User: Which surface of the target does this minibinder cover? The target is a DUF3606 domain-containing protein from Sphingomonadaceae.

Target: MFRSAARPDDKDARGPQDRARIALGEDYEVDYWTGKFGVSKETLEAAVKAVGNGADAVEQHLKG

Starting binder: PLLAIILRIIRLLSKMKRAKSAKRKDRYIRQIKRNIRLAYNEVKRLVKLGPGAPGGISPATARAIKAILKSLFAQANDVRDAALAQ

Structure prediction before any mutation:
Amino acid sequence: MFRSAARPDDKDARGPQDRARIALGEDYEVDYWTGKFGVSKETLEAAVKAVGNGADAVEQHLKG
Amino acid sequence: PLLAIILRIIRLLSKMKRAKSAKRKDRYIRQIKRNIRLAYNEVKRLVKLGPGAPGGISPATARAIKAILKSLFAQANDVRDAALAQ
Repeated sequence: MFRSAARPDDKDARGPQDRARIALGEDYEVDYWTGKFGVSKETLEAAVKAVGNGADAVEQHLKG
Repeated sequence: PLLAIILRIIRLLSKMKRAKSAKRKDRYIRQIKRNIRLAYNEVKRLVKLGPGAPGGISPATARAIKAILKSLFAQANDVRDAALAQ
């Protein structure tokens, strides 16, 4: 289902910083995001390296 | 100090849930993040003291406390995500 086609990255509405960003330097964020995505820390780090630290972009990358 | 930090996170989460706008919710989640960082740092300090020292904790106790902090952070993110979907 292509629900995300209407997802705006409009800075005027909220901006990218209002959407979750993954801070790999913060242990509490690593604990949360690895748990949420069901991946290892190493897999999370590789995803951030590949597509940046936006949580939505990382999730898309990990889920294919 | 750890209990006080956790209680502050719980209070901030309650305020975040009651806040009327996504902008106010965003301010509260930022405060929650700062306090979770403080709690993680305090857990690290207490583990380093060890369970034999006053206030020190075992690694097992640290994992239990971090599980609580993860749950609180997950709740804050859920509240933020739900507000963004509105």

Advisor: It covers a helical patch where the target's Tyr28 and Tyr32 lie among acidic Asp27, Glu29 and Asp31, plus nearby loop residues including Arg19 and Glu26. The binder meets it with helices 2 and 3. All structures and outcomes here are computed, and none is confirmed by experiment.

User: The parent sequence is the best design so far, initially the start. Consider R37I/N77W, where binder Arg37 forms a salt bridge with target Glu26 and touches Tyr28, and binder Asn77 touches target Tyr32. Does it raise, lower or preserve binding?

Advisor: It sharply lowers predicted binding. No reliable pose emerges, so neither change can be singled out.

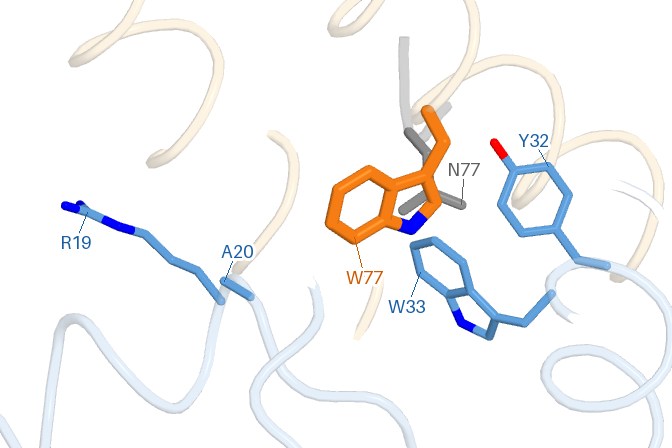
N77W near target Arg19, Ala20, Tyr32 and Trp33, with the old side chain gray, the new one orange and target residues blue. Only one of the repeated predictions is pictured each time, with dashes for its possible hydrogen bonds; some don't hold up in repeat predictions, and the text doesn't count them.

User: Can I order K66Y/N77I without worrying about losing binding? On helix 3, Lys66 grazes target Asp31, and Asn77 rests on target Tyr32.

Advisor: No, predicted binding drops steeply. The binder has no dependable placement, which leaves the cause open.

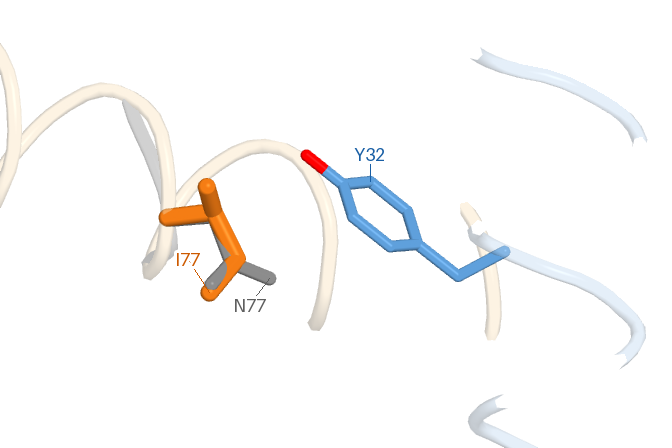
N77I overlaid on the parent's pose, beside target Tyr32.

User: Is R37W/F73V a downgrade? Binder Arg37 meets target Glu26 and Tyr28, while Phe73 on helix 3 lies against target Tyr28, Glu29 and Tyr32.

Advisor: Yes, a large predicted downgrade, with no settled pose. Giving up a salt bridge and an aromatic contact together may be too costly.

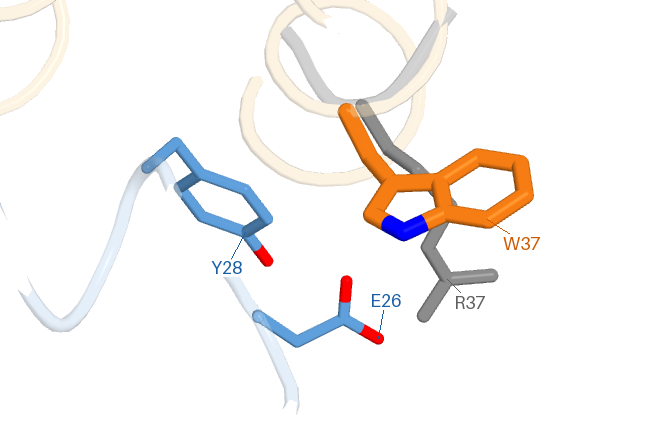
R37W overlaid on the parent's pose, beside target Glu26 and Tyr28.

User: How should K23R rank against the parent sequence? Binder Lys23, on helix 2, makes no lasting target contact.

Advisor: About level in the predictions. Arginine makes none either, which probably explains the tie. A salt bridge appears between binder Lys44 and target Asp27, but the start remains the parent.

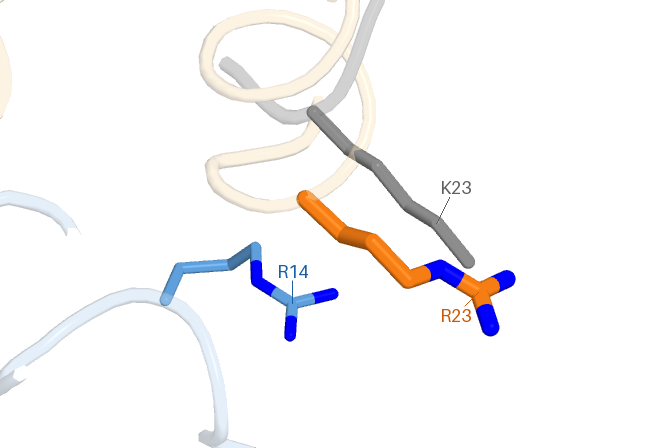
K23R, with target Arg14.

User: Consider Y40M. Tyr40 on helix 2 contacts target Asp27, Tyr28 and Asp31, hydrogen-bonding to the last. What happens to binding?

Advisor: It is predicted to fall sharply, and the pose becomes uncertain. Methionine lacks both ring and hydroxyl, so it likely cannot replace those interactions.

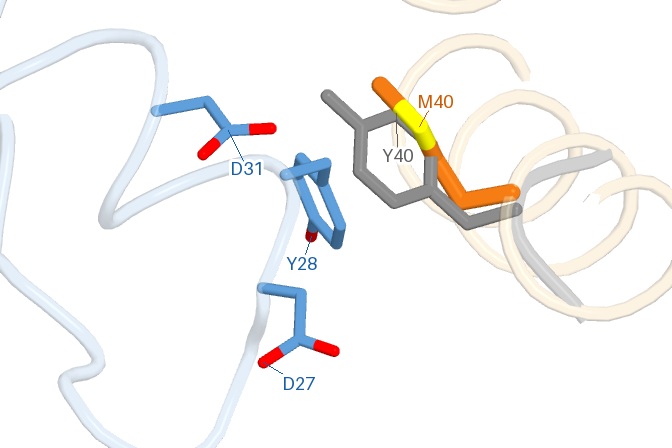
Y40M overlaid on the parent's pose, near target Asp27, Tyr28 and Asp31.

User: Can I safely order I36M/K70R? Ile36 on helix 2 touches target Tyr28, and Lys70 on helix 3 just reaches target Asp31.

Advisor: Yes, predicted binding improves greatly, and this candidate becomes the parent sequence. In a shifted pose, Met36 sits on target Tyr28 and Arg70 settles against target Asp31. Binder Lys33 gains a backbone hydrogen bond with target Tyr28, while binder Arg80 leaves target Arg19. Closer packing may explain the gain, though neither change can take sole credit.

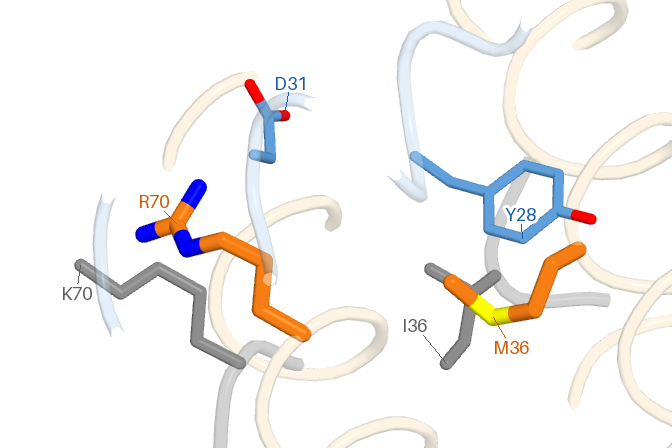
I36M/K70R, with target Tyr28 and Asp31.

User: Should R80W count as a downgrade? Arg80 on helix 3 now only brushes target Ala20.

Advisor: Yes, a predicted downgrade. The pose moves and tryptophan merely skims target Arg19. Such faint contacts do not explain the loss.

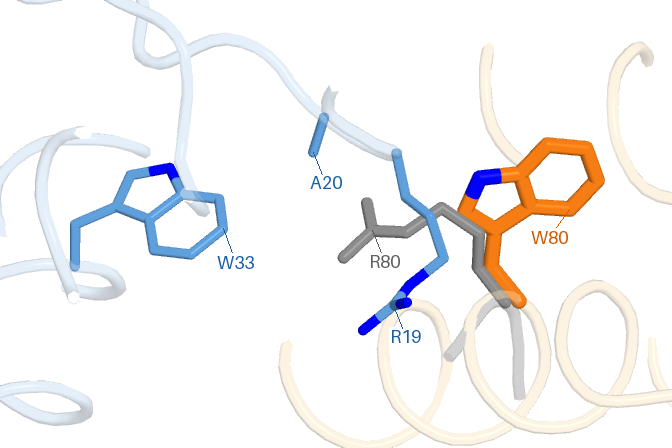
R80W, with target Arg19, Ala20 and Trp33.

User: Where does F73V rank on its own? Binder Phe73 still touches target Tyr28, Glu29 and Tyr32.

Advisor: Far below the parent sequence in predicted binding. The binder shifts, and valine reaches both tyrosines but not Glu29. It is probably too small to fill the ring's space.

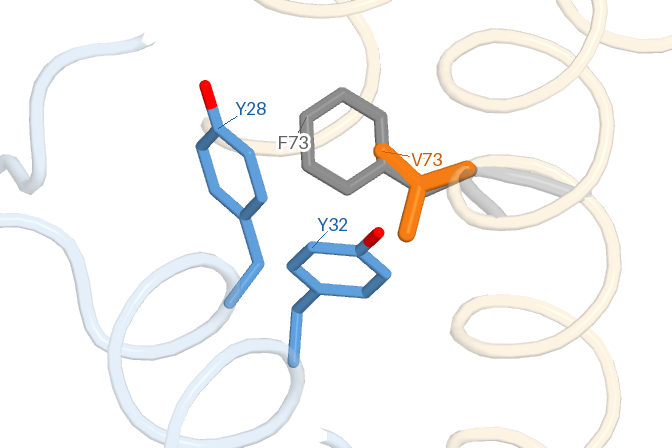
F73V near target Tyr28 and Tyr32, with the old binder overlaid on the new pose.

User: Consider F73W, replacing that same ring. Does binding rise, fall or hold?

Advisor: It is predicted to fall. Tryptophan keeps both target tyrosines but loses Glu29, and binder Lys33 loses its backbone hydrogen bond. The site seems to prefer a ring of phenylalanine's size.

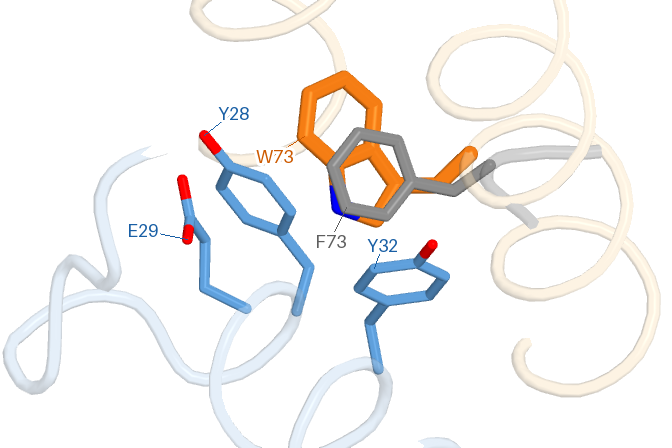
F73W, with target Tyr28, Glu29 and Tyr32.

User: Can I order K33H/R37H without losing binding? These helix 2 residues both touch target Tyr28, and form salt bridges with target Glu29 and Glu26 respectively.

Advisor: Yes, binding is expected to hold steady, though the parent sequence stays. In a shifted pose, His33 touches and hydrogen-bonds to target Tyr28, and His37 does likewise with target Glu26. These bonds may offset the lost salt bridges.

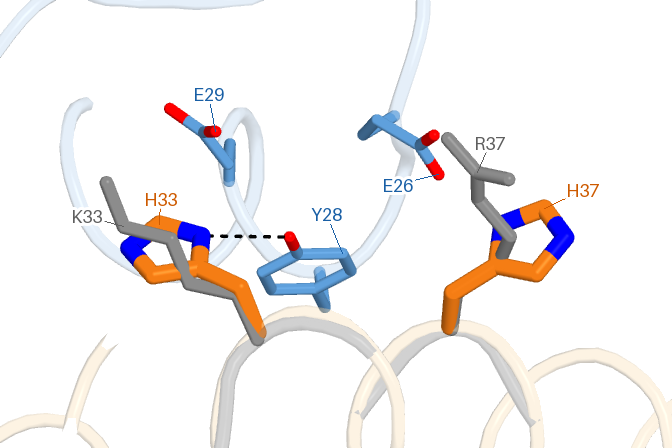
K33H/R37H near target Glu26, Tyr28 and Glu29, with the old binder overlaid on the new pose.

User: Is M36I/Y40E a downgrade? Both binder residues touch target Tyr28, and Tyr40 also engages target Asp27 and Asp31.

Advisor: Yes, a severe one by prediction, with no trustworthy pose. Glutamate could be repelled by those aspartates, but its effect is not isolated.

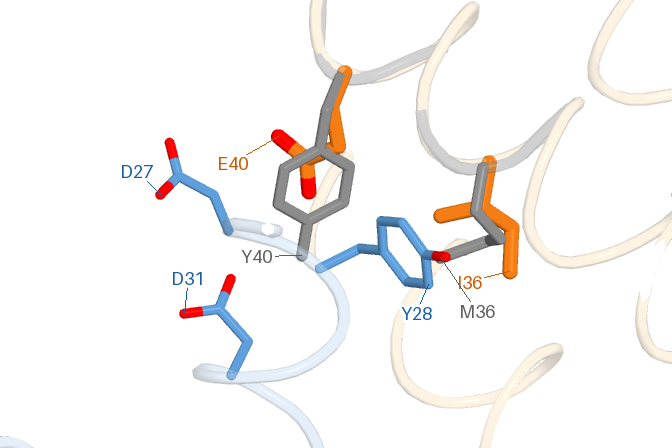
M36I/Y40E overlaid on the parent's pose, near target Asp27, Tyr28 and Asp31.

User: How does M36I/N77H rank? Binder Met36 and Asn77 rest on target Tyr28 and Tyr32 respectively.

Advisor: Far below the parent sequence, as modelled. The pose shifts, with Ile36 still on target Tyr28 and His77 against target Arg19, Tyr32 and Trp33. Binder Arg80 regains target Arg19, but binder Lys33 loses its backbone hydrogen bond. Wider contact apparently need not mean a better fit.

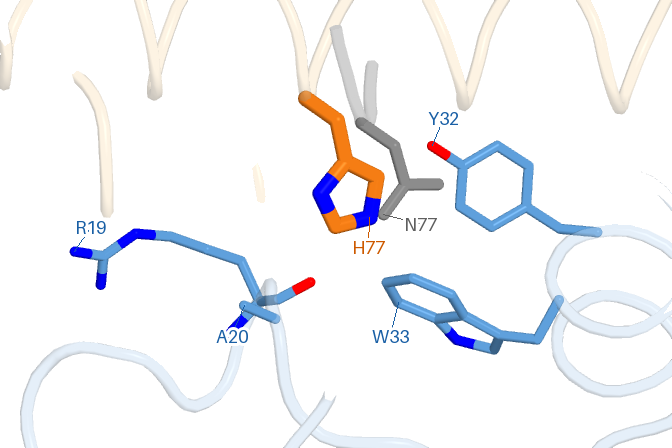
N77H, with target Arg19, Ala20, Tyr32 and Trp33.

User: Consider R30Q/M36I. Arg30 on helix 2 has no stable target contact, while Met36 touches target Tyr28. What happens to binding?

Advisor: Predicted binding goes down. Gln30 finds no steady partner, and Ile36 keeps target Tyr28, but binder Lys33 again loses its backbone hydrogen bond. Branched isoleucine may seat the helix less well than flexible methionine.

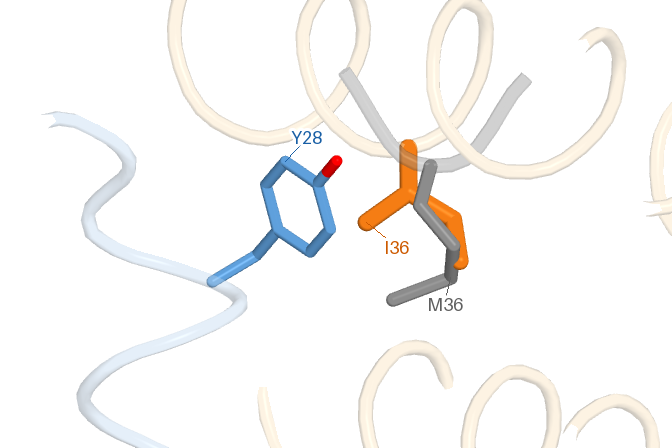
M36I, with target Tyr28.

User: Can I safely order R30N, changing only that unengaged arginine?

Advisor: Yes, predicted binding holds, and the parent sequence stays. Asparagine has no steady target contact either. This tolerance suggests that M36I drives the previous candidate's loss.

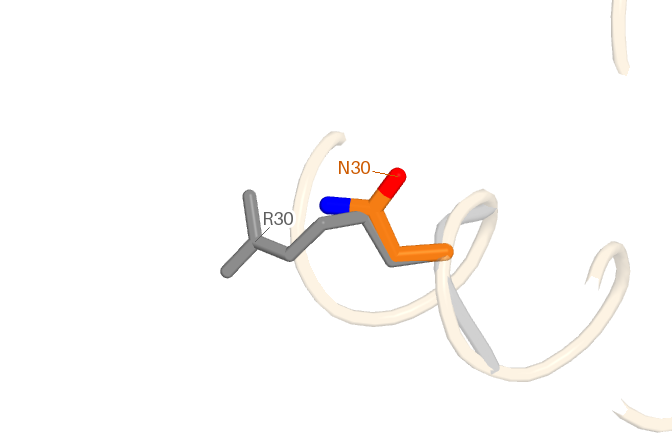
R30N, with the old binder overlaid on the new pose and no target residue close enough to draw.

User: Would M36I/Y40P be a downgrade? Both binder residues lean on target Tyr28, and Tyr40 hydrogen-bonds to target Asp31.

Advisor: Yes, a large predicted downgrade, without a reliable pose. Proline removes the ring and may distort helix 2, on top of any cost from M36I.

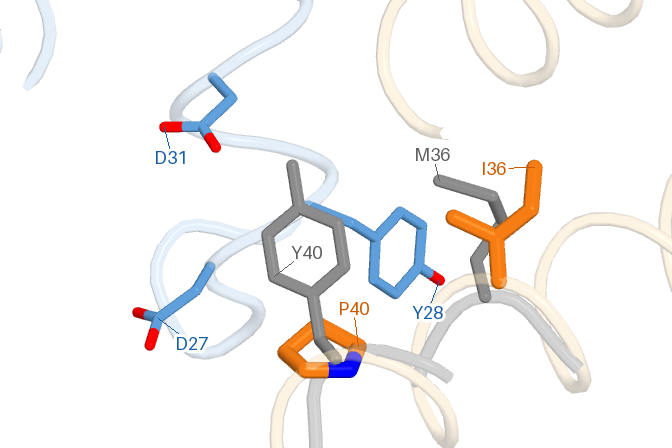
M36I/Y40P overlaid on the parent's pose, near target Asp27, Tyr28 and Asp31.

User: How does N77W rank alone? Binder Asn77 touches target Tyr32.

Advisor: Below the parent sequence in predicted binding. Tryptophan reaches target Ala20, Tyr32 and Trp33, but the pose moves, so its bulk may disturb the fit elsewhere.

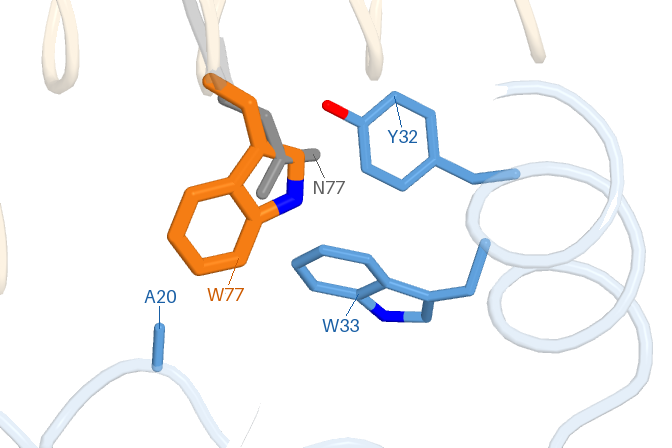
N77W near target Ala20, Tyr32 and Trp33, with the old binder overlaid on the new pose.

User: Consider R70D, where binder Arg70 lies against target Asp31. Does it raise, lower or preserve binding?

Advisor: It greatly lowers predicted binding. Aspartate hardly reaches Asp31, although binder Leu84 picks up target Arg19. Repulsion between like charges is a likely cause.

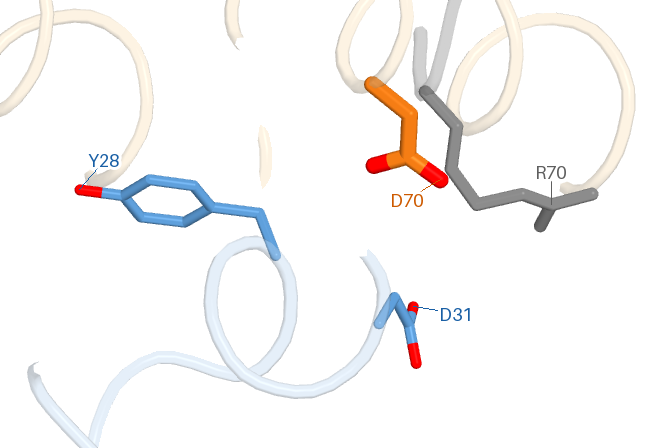
R70D, with target Tyr28 and Asp31.

User: Can I order R70I, replacing the same arginine beside target Asp31, without losing binding?

Advisor: Yes, binding is expected to improve, and this candidate becomes the parent sequence. Ile70 contacts target Tyr28, Asp31 and Tyr32, and binder Arg37 gains packing against target Glu26. Nonpolar contact with the tyrosines seems worth more here than positive charge.

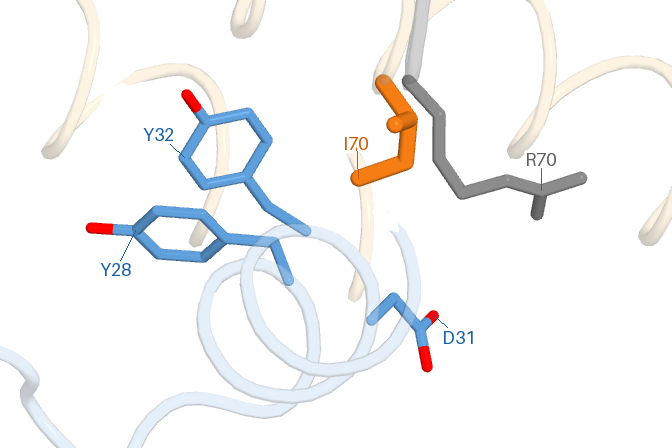
R70I, with target Tyr28, Asp31 and Tyr32.

User: Is Y40K a downgrade? Binder Tyr40 still touches target Asp27 and Tyr28 and hydrogen-bonds to Asp31.

Advisor: Yes, a steep predicted downgrade, with no dependable pose. Even a complementary charge apparently cannot replace tyrosine's ring and hydroxyl.

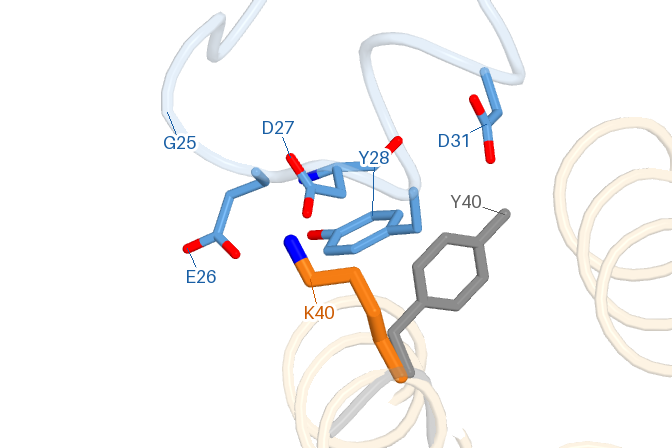
Y40K overlaid on the parent's pose, near target Glu26, Asp27, Tyr28 and Asp31.

User: Which candidate is best overall?

Advisor: The one carrying I36M/K70I relative to the start. Its predicted binding is far better, and its interface is modelled with confidence.

Final binder: PLLAIILRIIRLLSKMKRAKSAKRKDRYIRQIKRNMRLAYNEVKRLVKLGPGAPGGISPATARAIKAILISLFAQANDVRDAALAQ

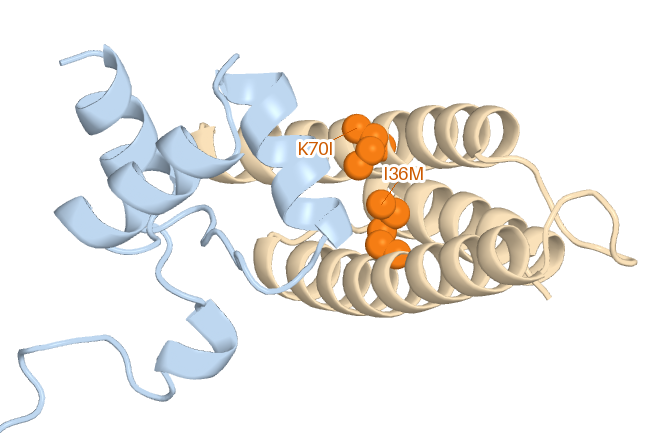
The final complex, with the target pale blue, the binder pale orange and the I36M/K70I side chains as orange spheres.

User: What does this target want from a binder?

Advisor: The predictions favor close packing around the target's Tyr28 and Tyr32, with polar partners for the acids beside them. On binder helix 2, that means tyrosine at 40, hydrogen-bonded to target Asp31, and probably methionine over isoleucine at 36. Binder Lys33 and Arg37 supply polar contacts, and a pair of histidines does about as well. On helix 3, the predictions favor nonpolar isoleucine at 70, phenylalanine at 73 and compact asparagine at 77. Binder positions 23 and 30 tolerate the single changes tried.

They argue against replacing Tyr40, placing an acid at 70, shrinking or enlarging Phe73, and putting tryptophan at 77 or 80.